# What makes a nanobody better against a cobalamin biosynthesis protein?

The target is a cobalamin (vitamin B12) biosynthesis protein from Bacillales, and the chain shown may be one domain of it. These binding calls come from modelled structures, not from laboratory measurement, so whether any design here really binds is unknown.

Target sequence: MTTWNLSETKHHVLICNGSSCMRKGGEEATQAFRDEITKLDLDSTIHTTRTRCNGRCKDACVAIVYPEGTWYKGLTPELSREIVQQHLVKGEIVEEAVIYQYENNSFTPPVNSKSIKGIEKPVKENV

The binder is a nanobody, a single antibody domain that reaches its target mainly through three loops, CDR1, CDR2 and CDR3. Residues are numbered sequentially along each chain, not by an antibody scheme.

Starting nanobody: EVQLVESGGGLVQAGGSLRLSCVASGISYPLLNVAWYRQPPGNERDWVATIIGKTLFYADSVKGRFTVSRDNAKNTLYLQMNSLEPEDTATYYCWDMSRKIWGQGTLVTVSS

This is the structural model for those sequences.
């Protein structure tokens, strides 16, 4: 049982470990993410959390990077290392793997994105 | 409003040194993930160096010659550039990745 001090954390990465993502190699992708962070001596500044399903299962495996609010799809060990090296170290988003970016007060897909639109959320009526 | 302002650029002969500053204003929390980039004339922007916490990363082309530091009390990021070469000629920018803000840039010209 561990309670981490997160005061030095500069990035928080949520890695989907829901059923669909785990069937698509989520464990290997999670381990590659964490190994690369340790290799680069970033454990004190990048915190990773294993989550349950994030509601984008057709994009499995999914990762989300804060504070930017960037959602990535198709996580593999190679993409995990690339996100650490490019996005987290250089600030260069791995654009071809992005589902959503947080821009203009909203989460929006990149221009000309081939991302799956997904099911529309229901709108409540007077009840 | 958050602004980043670079300064310290200028003309220097090869082998010389310059120290660039990037001062942040209007911020409500410290600079978290900050990098130096440069854009050579007529070329794309290239990554130079990053400071994350106390961990430093450098592009291979500048390793051993450039040093990044920061002063959180002054909201300032520094780039010390030594042993400058003509290939280092570029406009240098600081980049706050968390806030997605670029500075205006400062021109460095290294003459042979």

The site on the target mixes two characters. L40, L42, L88 and V89 offer greasy surface, while E8, K10, D41, E68, K90, E92 and E103 bring charge. H11, T45, P67, G91 and Y102 complete it. In the starting model, CDR2 covers much of the greasy part, CDR1 sits by the target's K10 and H11, and CDR3 lies near its E68, G91 and Y102.

Each mutant below is compared with the running best, which at first is the starting design. Try to predict each result before reading on.

## 1. I52L with F57S

What happens when two CDR2 residues change together, I52 to the similarly greasy leucine and F57 to small, polar serine?

Result: this mutant is less likely to bind, by the model, and the starting design remains the running best. Before the changes, I52 touches the target's K10, L42 and T45, and F57 covers its L40, L42 and V89. Afterwards the model gives no reliable placement, so there are no new contacts to compare. Serine probably suits the greasy patch under F57 poorly, but the pair does not show which change matters more.

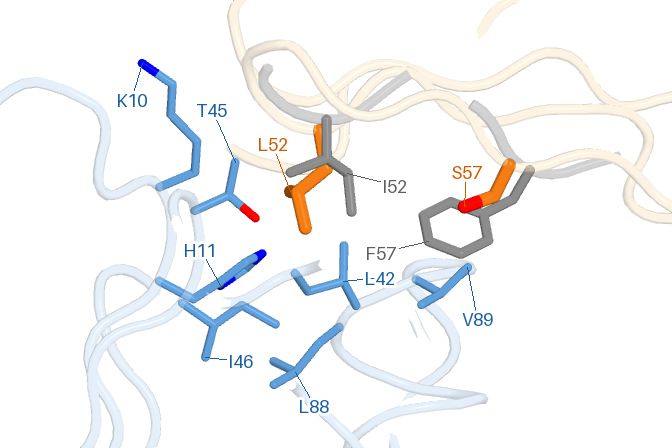
Close-up of I52L and F57S, with the old side chains in gray, the new ones in orange and target residues including K10, L42, T45 and V89 in blue. Throughout, dashed lines are the polar contacts of just the one model drawn; some don't hold up in repeat predictions, and the text doesn't count them.

## 2. F57W with K100Q

What if F57 in CDR2 becomes the larger aromatic tryptophan, while K100 in CDR3 gives up its positive charge for glutamine?

Result: the pair is predicted to be severely deleterious, and the running best stays as it was. F57 starts against the target's L40, L42 and V89. K100 lies along the target's E68, and its side chain hydrogen-bonds to the backbone of Y102. The mutant's pose is too uncertain to show what replaces these contacts. Losing a positive charge beside E68 may contribute, though tryptophan's share cannot be separated.

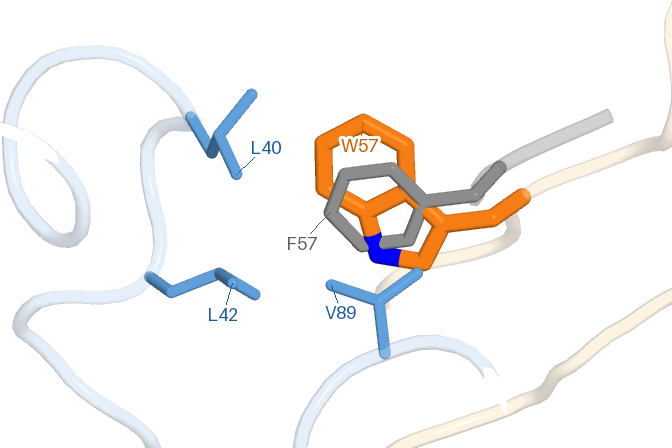
Close-up of F57W beside the target's L40, L42 and V89.

## 3. T55F with W95L

Can CDR2 gain from a large aromatic at T55 while W95 in CDR3 shrinks to leucine?

Result: the modelled interaction gets weaker, so the running best is kept. The T55 side chain starts with a hydrogen bond to the backbone of the target's D41 and a contact with L42. F55 loses that bond but touches D41, L42 and T45. Position 95 has only faint contact with the target's K90 and G91 either way. Elsewhere, L32 loses K10, I52 loses L42 and F57 loses L40, while M97 gains K90. Phenylalanine cannot replace threonine's side-chain hydrogen bond, a likely part of the cost.

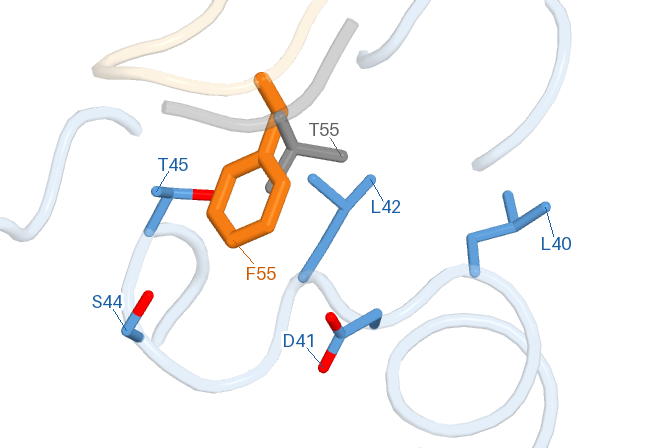
Close-up of T55F with the target's L40, D41, L42, S44 and T45.

## 4. G53K with F57I

What follows if G53 in CDR2 gains a long, positive side chain and F57 becomes the smaller, still greasy isoleucine?

Result: this mutant is predicted to be damaging, and it is not carried forward. G53 begins with slight contact to the target's K10 and T45. K53 reaches further, forming a salt bridge with E8 but also coming close to K10, which carries the same charge. I57 keeps L42 and V89 but loses L40. Repulsion from K10 may offset the new salt bridge, although the change at F57 could also contribute.

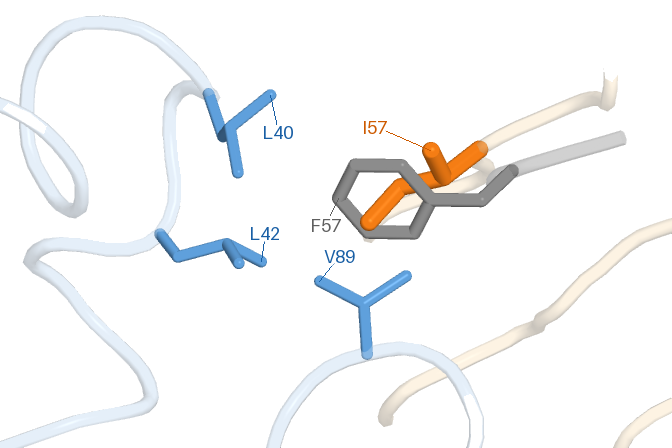
Close-up of F57I with the target's L40, L42 and V89.

## 5. F57I with S98E

Does isoleucine at F57 fare differently when its partner is S98E, which puts a negative charge in CDR3?

Result: the pair is predicted to be neutral, with the running best unchanged. I57 again keeps the target's L42 and V89 and gives up L40. S98 starts with a faint touch on P67, and E98 has no steady target contact. W47 gains V89 and M97 gains K90, while L32 loses K10 and I52 loses L42. These gains and losses may roughly balance, and isoleucine at least seems compatible with the greasy patch here.

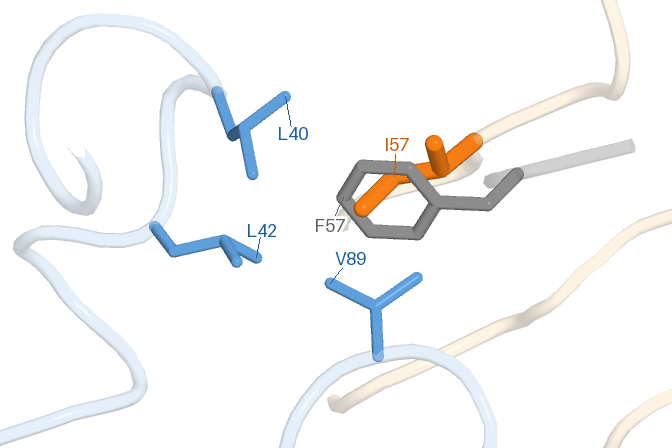
Close-up of F57I, showing the target's L40, L42 and V89.

## 6. F57V

What does valine do alone at F57, where it is smaller than phenylalanine but still greasy?

Result: binding is predicted to be about as likely as before, and the running best stays in place. F57 touches the target's L40, L42 and V89, whereas V57 keeps only V89. Two neighbours shift in its favor: W47, a framework residue, gains V89, and M97 in CDR3 gains K90. Those added contacts may make up for the smaller side chain.

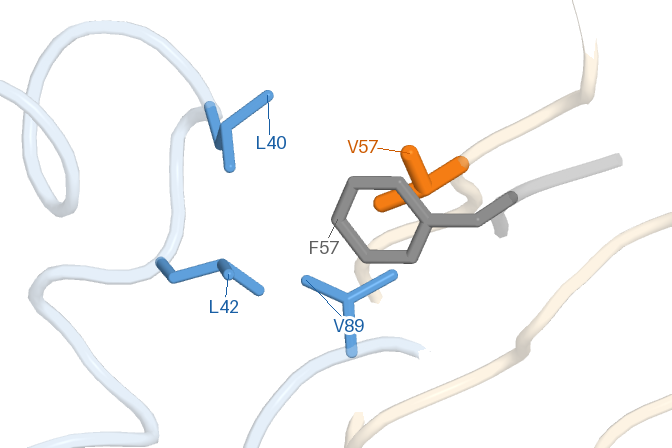
Close-up of F57V with the target's L40, L42 and V89.

## 7. G53V with F57W

What if CDR2 gains bulk twice, with valine at G53 and tryptophan at F57?

Result: the modelled interface deteriorates sharply, and the running best does not change. G53 starts with only light contact to the target's K10 and T45, while F57 sits against L40, L42 and V89. No dependable pose emerges for the mutant, so its new contacts are unknown. The added bulk may be hard to fit, but the two changes cannot be told apart.

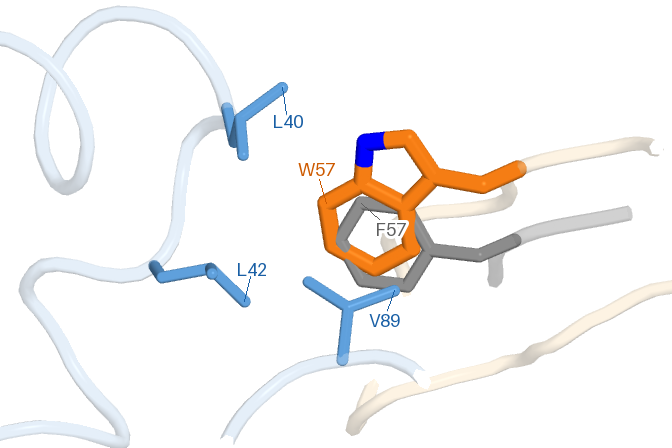
Close-up of F57W near the target's L40, L42 and V89.

## 8. L32V with G53L

Can L32 in CDR1 be trimmed to valine while G53 in CDR2 grows into leucine?

Result: the combination is predicted to be tolerated, with no clear gain or loss, so the running best stands. V32 keeps the contact that L32 makes with the target's K10, and the two side chains are alike in character. L53 now touches E8 and T45, where G53 had only slight contact with K10 and T45. M97 also gains K90. The extra contacts bring no predicted advantage, and they do not explain why.

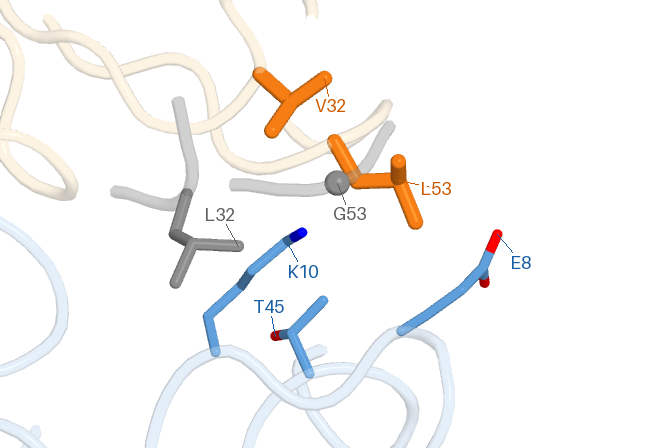
Close-up of L32V and G53L with the target's E8, K10 and T45.

## 9. N33Y with F57S

What happens when N33 in CDR1 becomes bulky tyrosine and F57 in CDR2 becomes serine?

Result: this mutant is far less likely to bind, by the model, and the running best is retained. N33 starts in a dense set of contacts: it touches the target's K10 and H11, and its side chain hydrogen-bonds to H11 and to the backbone of K10. F57 covers L40, L42 and V89. The model cannot place the mutant with confidence. Tyrosine's size may disturb the compact arrangement around N33, though F57S may be just as much to blame.

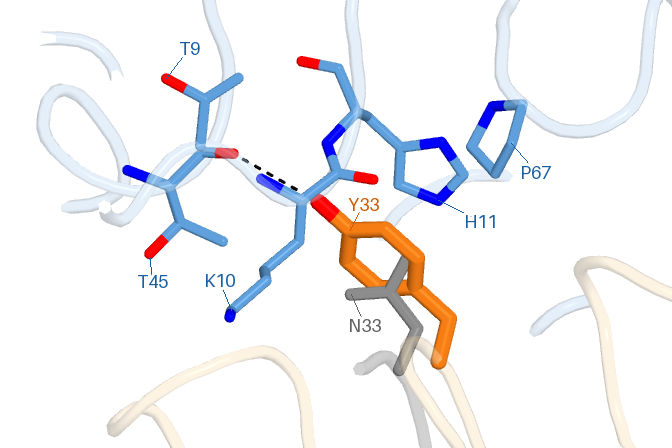
Close-up of N33Y with the target's T9, K10, H11, T45 and P67.

## 10. S98G

What if S98 in CDR3 loses its side chain altogether?

Result: the change is predicted to be neutral, and the running best remains. S98 has only a faint touch on the target's P67, and G98 has no steady target contact. Since so little is lost, a small effect is unsurprising.

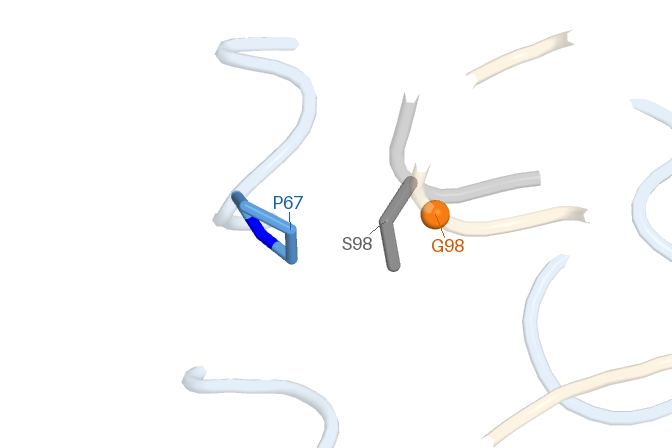
Close-up of S98G beside the target's P67.

## 11. F57W with M97Y

Can tyrosine replace M97 in CDR3 while tryptophan replaces F57 in CDR2?

Result: the pair is predicted to be strongly damaging, leaving the running best in place. M97 starts against the target's G91 and F57 against L40, L42 and V89. The new arrangement is not modelled reliably. Two larger aromatic side chains may be difficult to accommodate, but neither change is tested alone here.

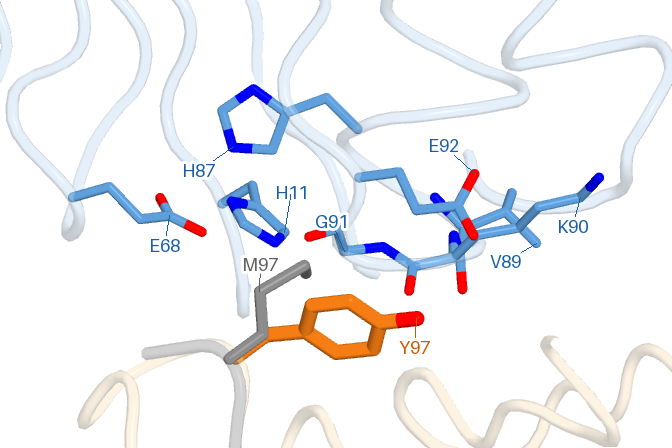
Close-up of M97Y, the variant laid onto the earlier design's pose, with target residues including E68, K90, G91 and E92.

## 12. T50L with F57L

What if two CDR2 positions both become leucine, T50 losing its hydroxyl and F57 its aromatic ring?

Result: the modelled interaction gets much weaker, and the running best is unchanged. The T50 side chain starts with a hydrogen bond to the backbone of the target's V89, which it also touches, while F57 covers L40, L42 and V89. No trustworthy pose shows what comes next. Leucine cannot make T50's side-chain hydrogen bond, a plausible part of the loss.

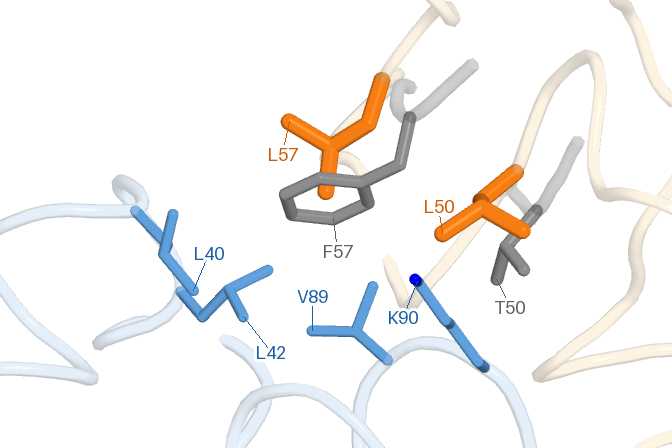
Close-up of T50L and F57L with the target's L40, L42, V89 and K90.

## 13. T50V with T55E

How do two threonines in CDR2 respond when T50 becomes valine, similar in shape but without the hydroxyl, and T55 becomes negatively charged glutamate?

Result: the mutant is predicted to be severely deleterious, so the running best is kept. Both threonine side chains start with hydrogen bonds to target backbone, T50 to V89 and T55 to D41. T55 also touches L42. The mutant's own contacts cannot be read with confidence. Valine cannot keep T50's bond, and glutamate brings negative charge near D41, so either change could be costly.

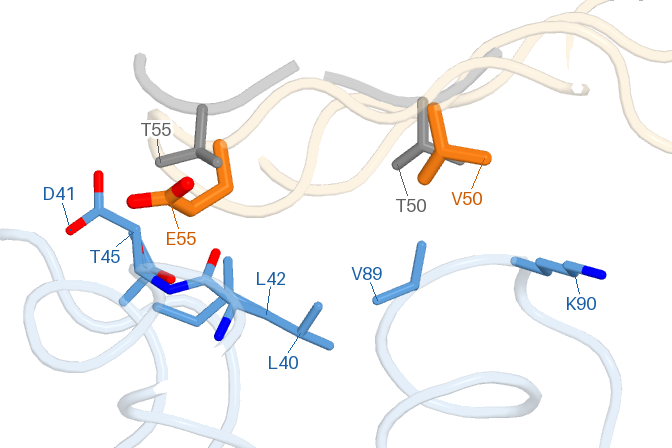
Close-up of T50V and T55E, the variant laid onto the earlier design's pose, with target residues including D41, L42 and V89.

## 14. W95D with S98A

What do two CDR3 changes do together, with W95 swapping its large aromatic for a negative charge and S98 losing its hydroxyl?

Result: the modelled interface improves, and this mutant becomes the running best. W95 starts with faint contact to the target's K90 and G91, and D95 has no steady contact. A98 touches P67 and E68 lightly, where S98 touched only P67. Y37 even loses its hydrogen bond to E92. The contacts do not explain the gain, and it cannot be assigned to either change.

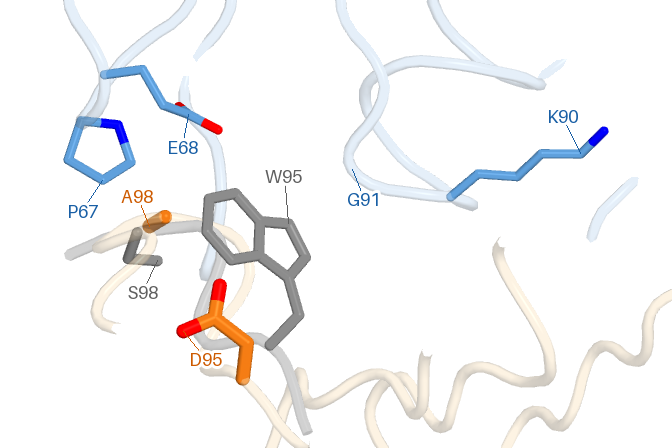
Close-up of W95D and S98A with the target's P67, E68, K90 and G91.

## 15. S28F with M97S

Starting now from the design with D95 and A98, what if S28 in CDR1 becomes phenylalanine and M97 in CDR3 becomes serine?

Result: the mutant is less likely to bind, by the model, and is set aside. Position 28 has no steady target contact before or after. M97 rests against the target's G91, while S97 makes only light contact with H11, E68 and G91. The weaker contact at position 97 may matter, but the effect of S28F is not isolated.

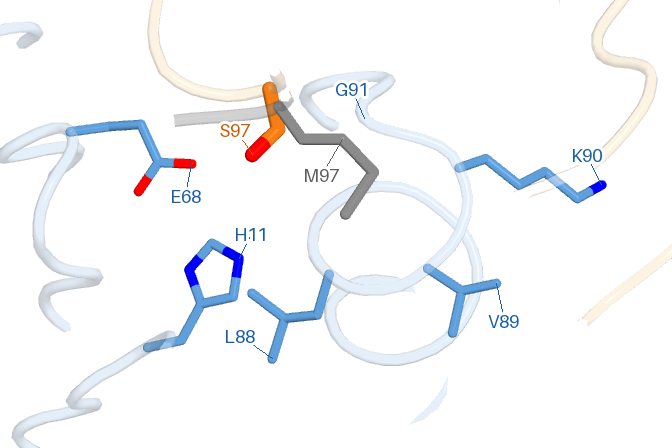
Close-up of M97S with target residues including H11, E68, K90 and G91.

## 16. F57G

What if F57 loses its whole side chain, with nothing else changed?

Result: the change alone is predicted to be highly damaging, and the running best stays. F57 covers the target's L40, L42 and V89, and glycine has no side chain with which to do so. The mutant has no well-defined modelled pose. Losing that greasy cover is the likely reason.

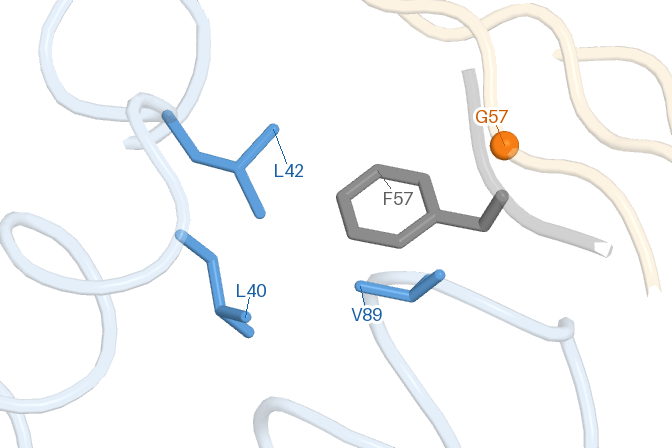
Close-up of F57G with the target's L40, L42 and V89.

## 17. L32D with M97S

M97S returns, now paired with L32D, which places a negative charge in CDR1. What does this pair do?

Result: the pair is predicted to be advantageous, and the running best now carries D32 and S97. L32 makes a greasy contact with the target's K10. D32 forms a salt bridge with K10 instead, although it also lies near the like-charged E8. S97 gives up M97's firmer contact with G91 for light touches on H11 and E68, and I52 gains K10. Opposite charges at D32 and K10 may help, but the pair does not isolate that effect.

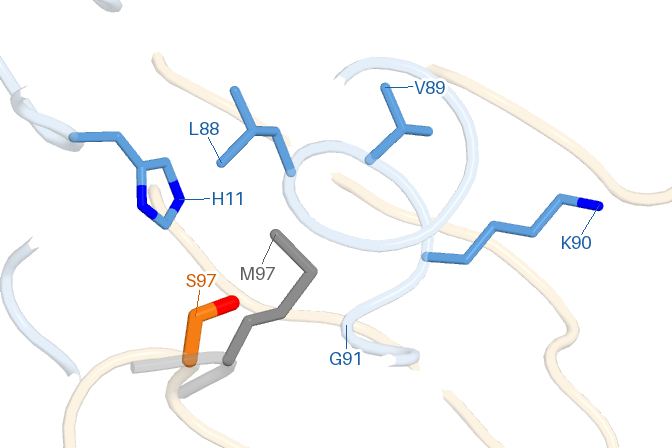
Close-up of M97S with the target's H11, L88, V89, K90 and G91.

## 18. D95W

What if position 95 in CDR3 returns from aspartate to the starting tryptophan, while the other accepted changes stay?

Result: binding is predicted to be more likely, and this mutant becomes the running best. D95 has no steady target contact, whereas the W95 side chain hydrogen-bonds to the backbone of G91. I52 gains V89 and S97 now rests against G91. K100's side-chain hydrogen bond moves from the backbone of G91 to that of Y102. With only one change made, the gain belongs to W95 in this setting, and its new hydrogen bond is a likely contributor.

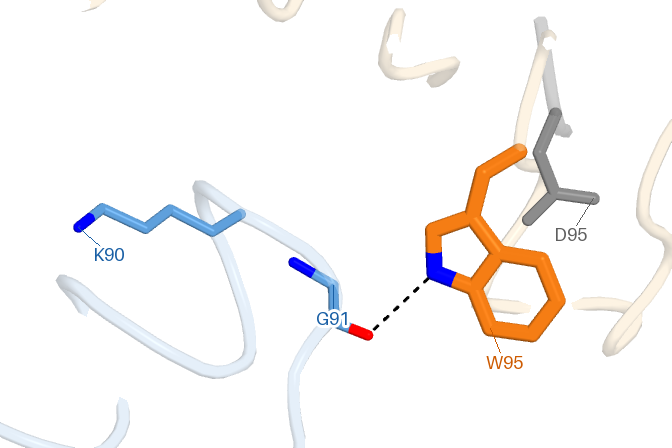
Close-up of D95W with the target's K90 and G91.

## 19. F57M

Can flexible, greasy methionine stand in for F57 in this improved design?

Result: no, the modelled interaction becomes far weaker, and the running best is kept. Yet M57 still touches the target's L40, L42 and V89. N33 trades its hydrogen bond to H11 for one to the backbone of K10, W47 gains V89, and I52 loses it. D32 gains a closer contact with K10 and moves away from E8. These mixed shifts do not explain so large a drop.

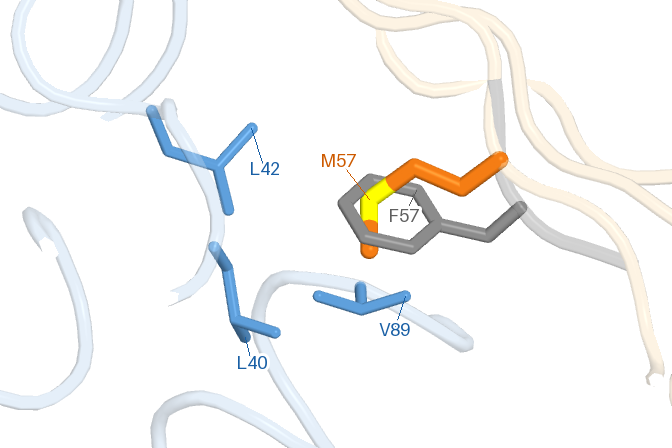
Close-up of F57M with the target's L40, L42 and V89.

## The best design

The overall best is the mutant from question 18. It differs from the starting design by L32D, M97S and S98A, and it is predicted to be far more likely to bind.

Final nanobody: EVQLVESGGGLVQAGGSLRLSCVASGISYPLDNVAWYRQPPGNERDWVATIIGKTLFYADSVKGRFTVSRDNAKNTLYLQMNSLEPEDTATYYCWDSARKIWGQGTLVTVSS

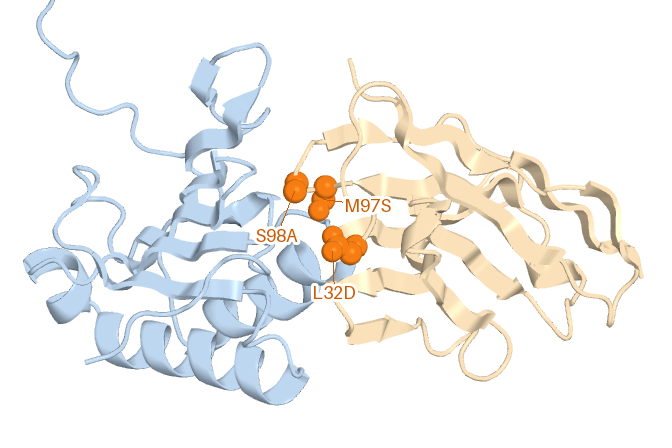
The whole final complex, with the target in pale blue, the binder in pale orange and the side chains that differ from the start as orange spheres.

## What does this target want from a binder?

The predictions favor a greasy side chain at F57 in CDR2, facing the target's L40, L42 and V89. Phenylalanine is the safest choice. Valine is tolerated alone, and isoleucine is neutral in one pair but worse in another. Glycine and methionine are each strongly unfavorable alone, so greasiness is not enough. Serine, tryptophan and leucine appear only in losing pairs.

Nearby, they favor keeping T50 and T55, whose side chains hydrogen-bond to the backbone of V89 and D41. Every replacement tried there loses, though always with a partner. I52, N33 and K100 also make useful modelled contacts, but their replacements are likewise tested only in losing pairs. At G53, added side chains bring no predicted gain.

In CDR1, a negative charge at position 32 suits the target's K10, with the caution that L32D arrives alongside M97S. In CDR3, tryptophan at position 95 is favored over aspartate in the final setting. Serine at 97 succeeds in one pair and fails in another, so it depends on context. Position 98 is forgiving: glycine is neutral there, and alanine belongs to a winning pair.

The main things to avoid are leaving the greasy patch uncovered, giving up side-chain hydrogen bonds to the target's backbone, and judging a change by its number of contacts alone.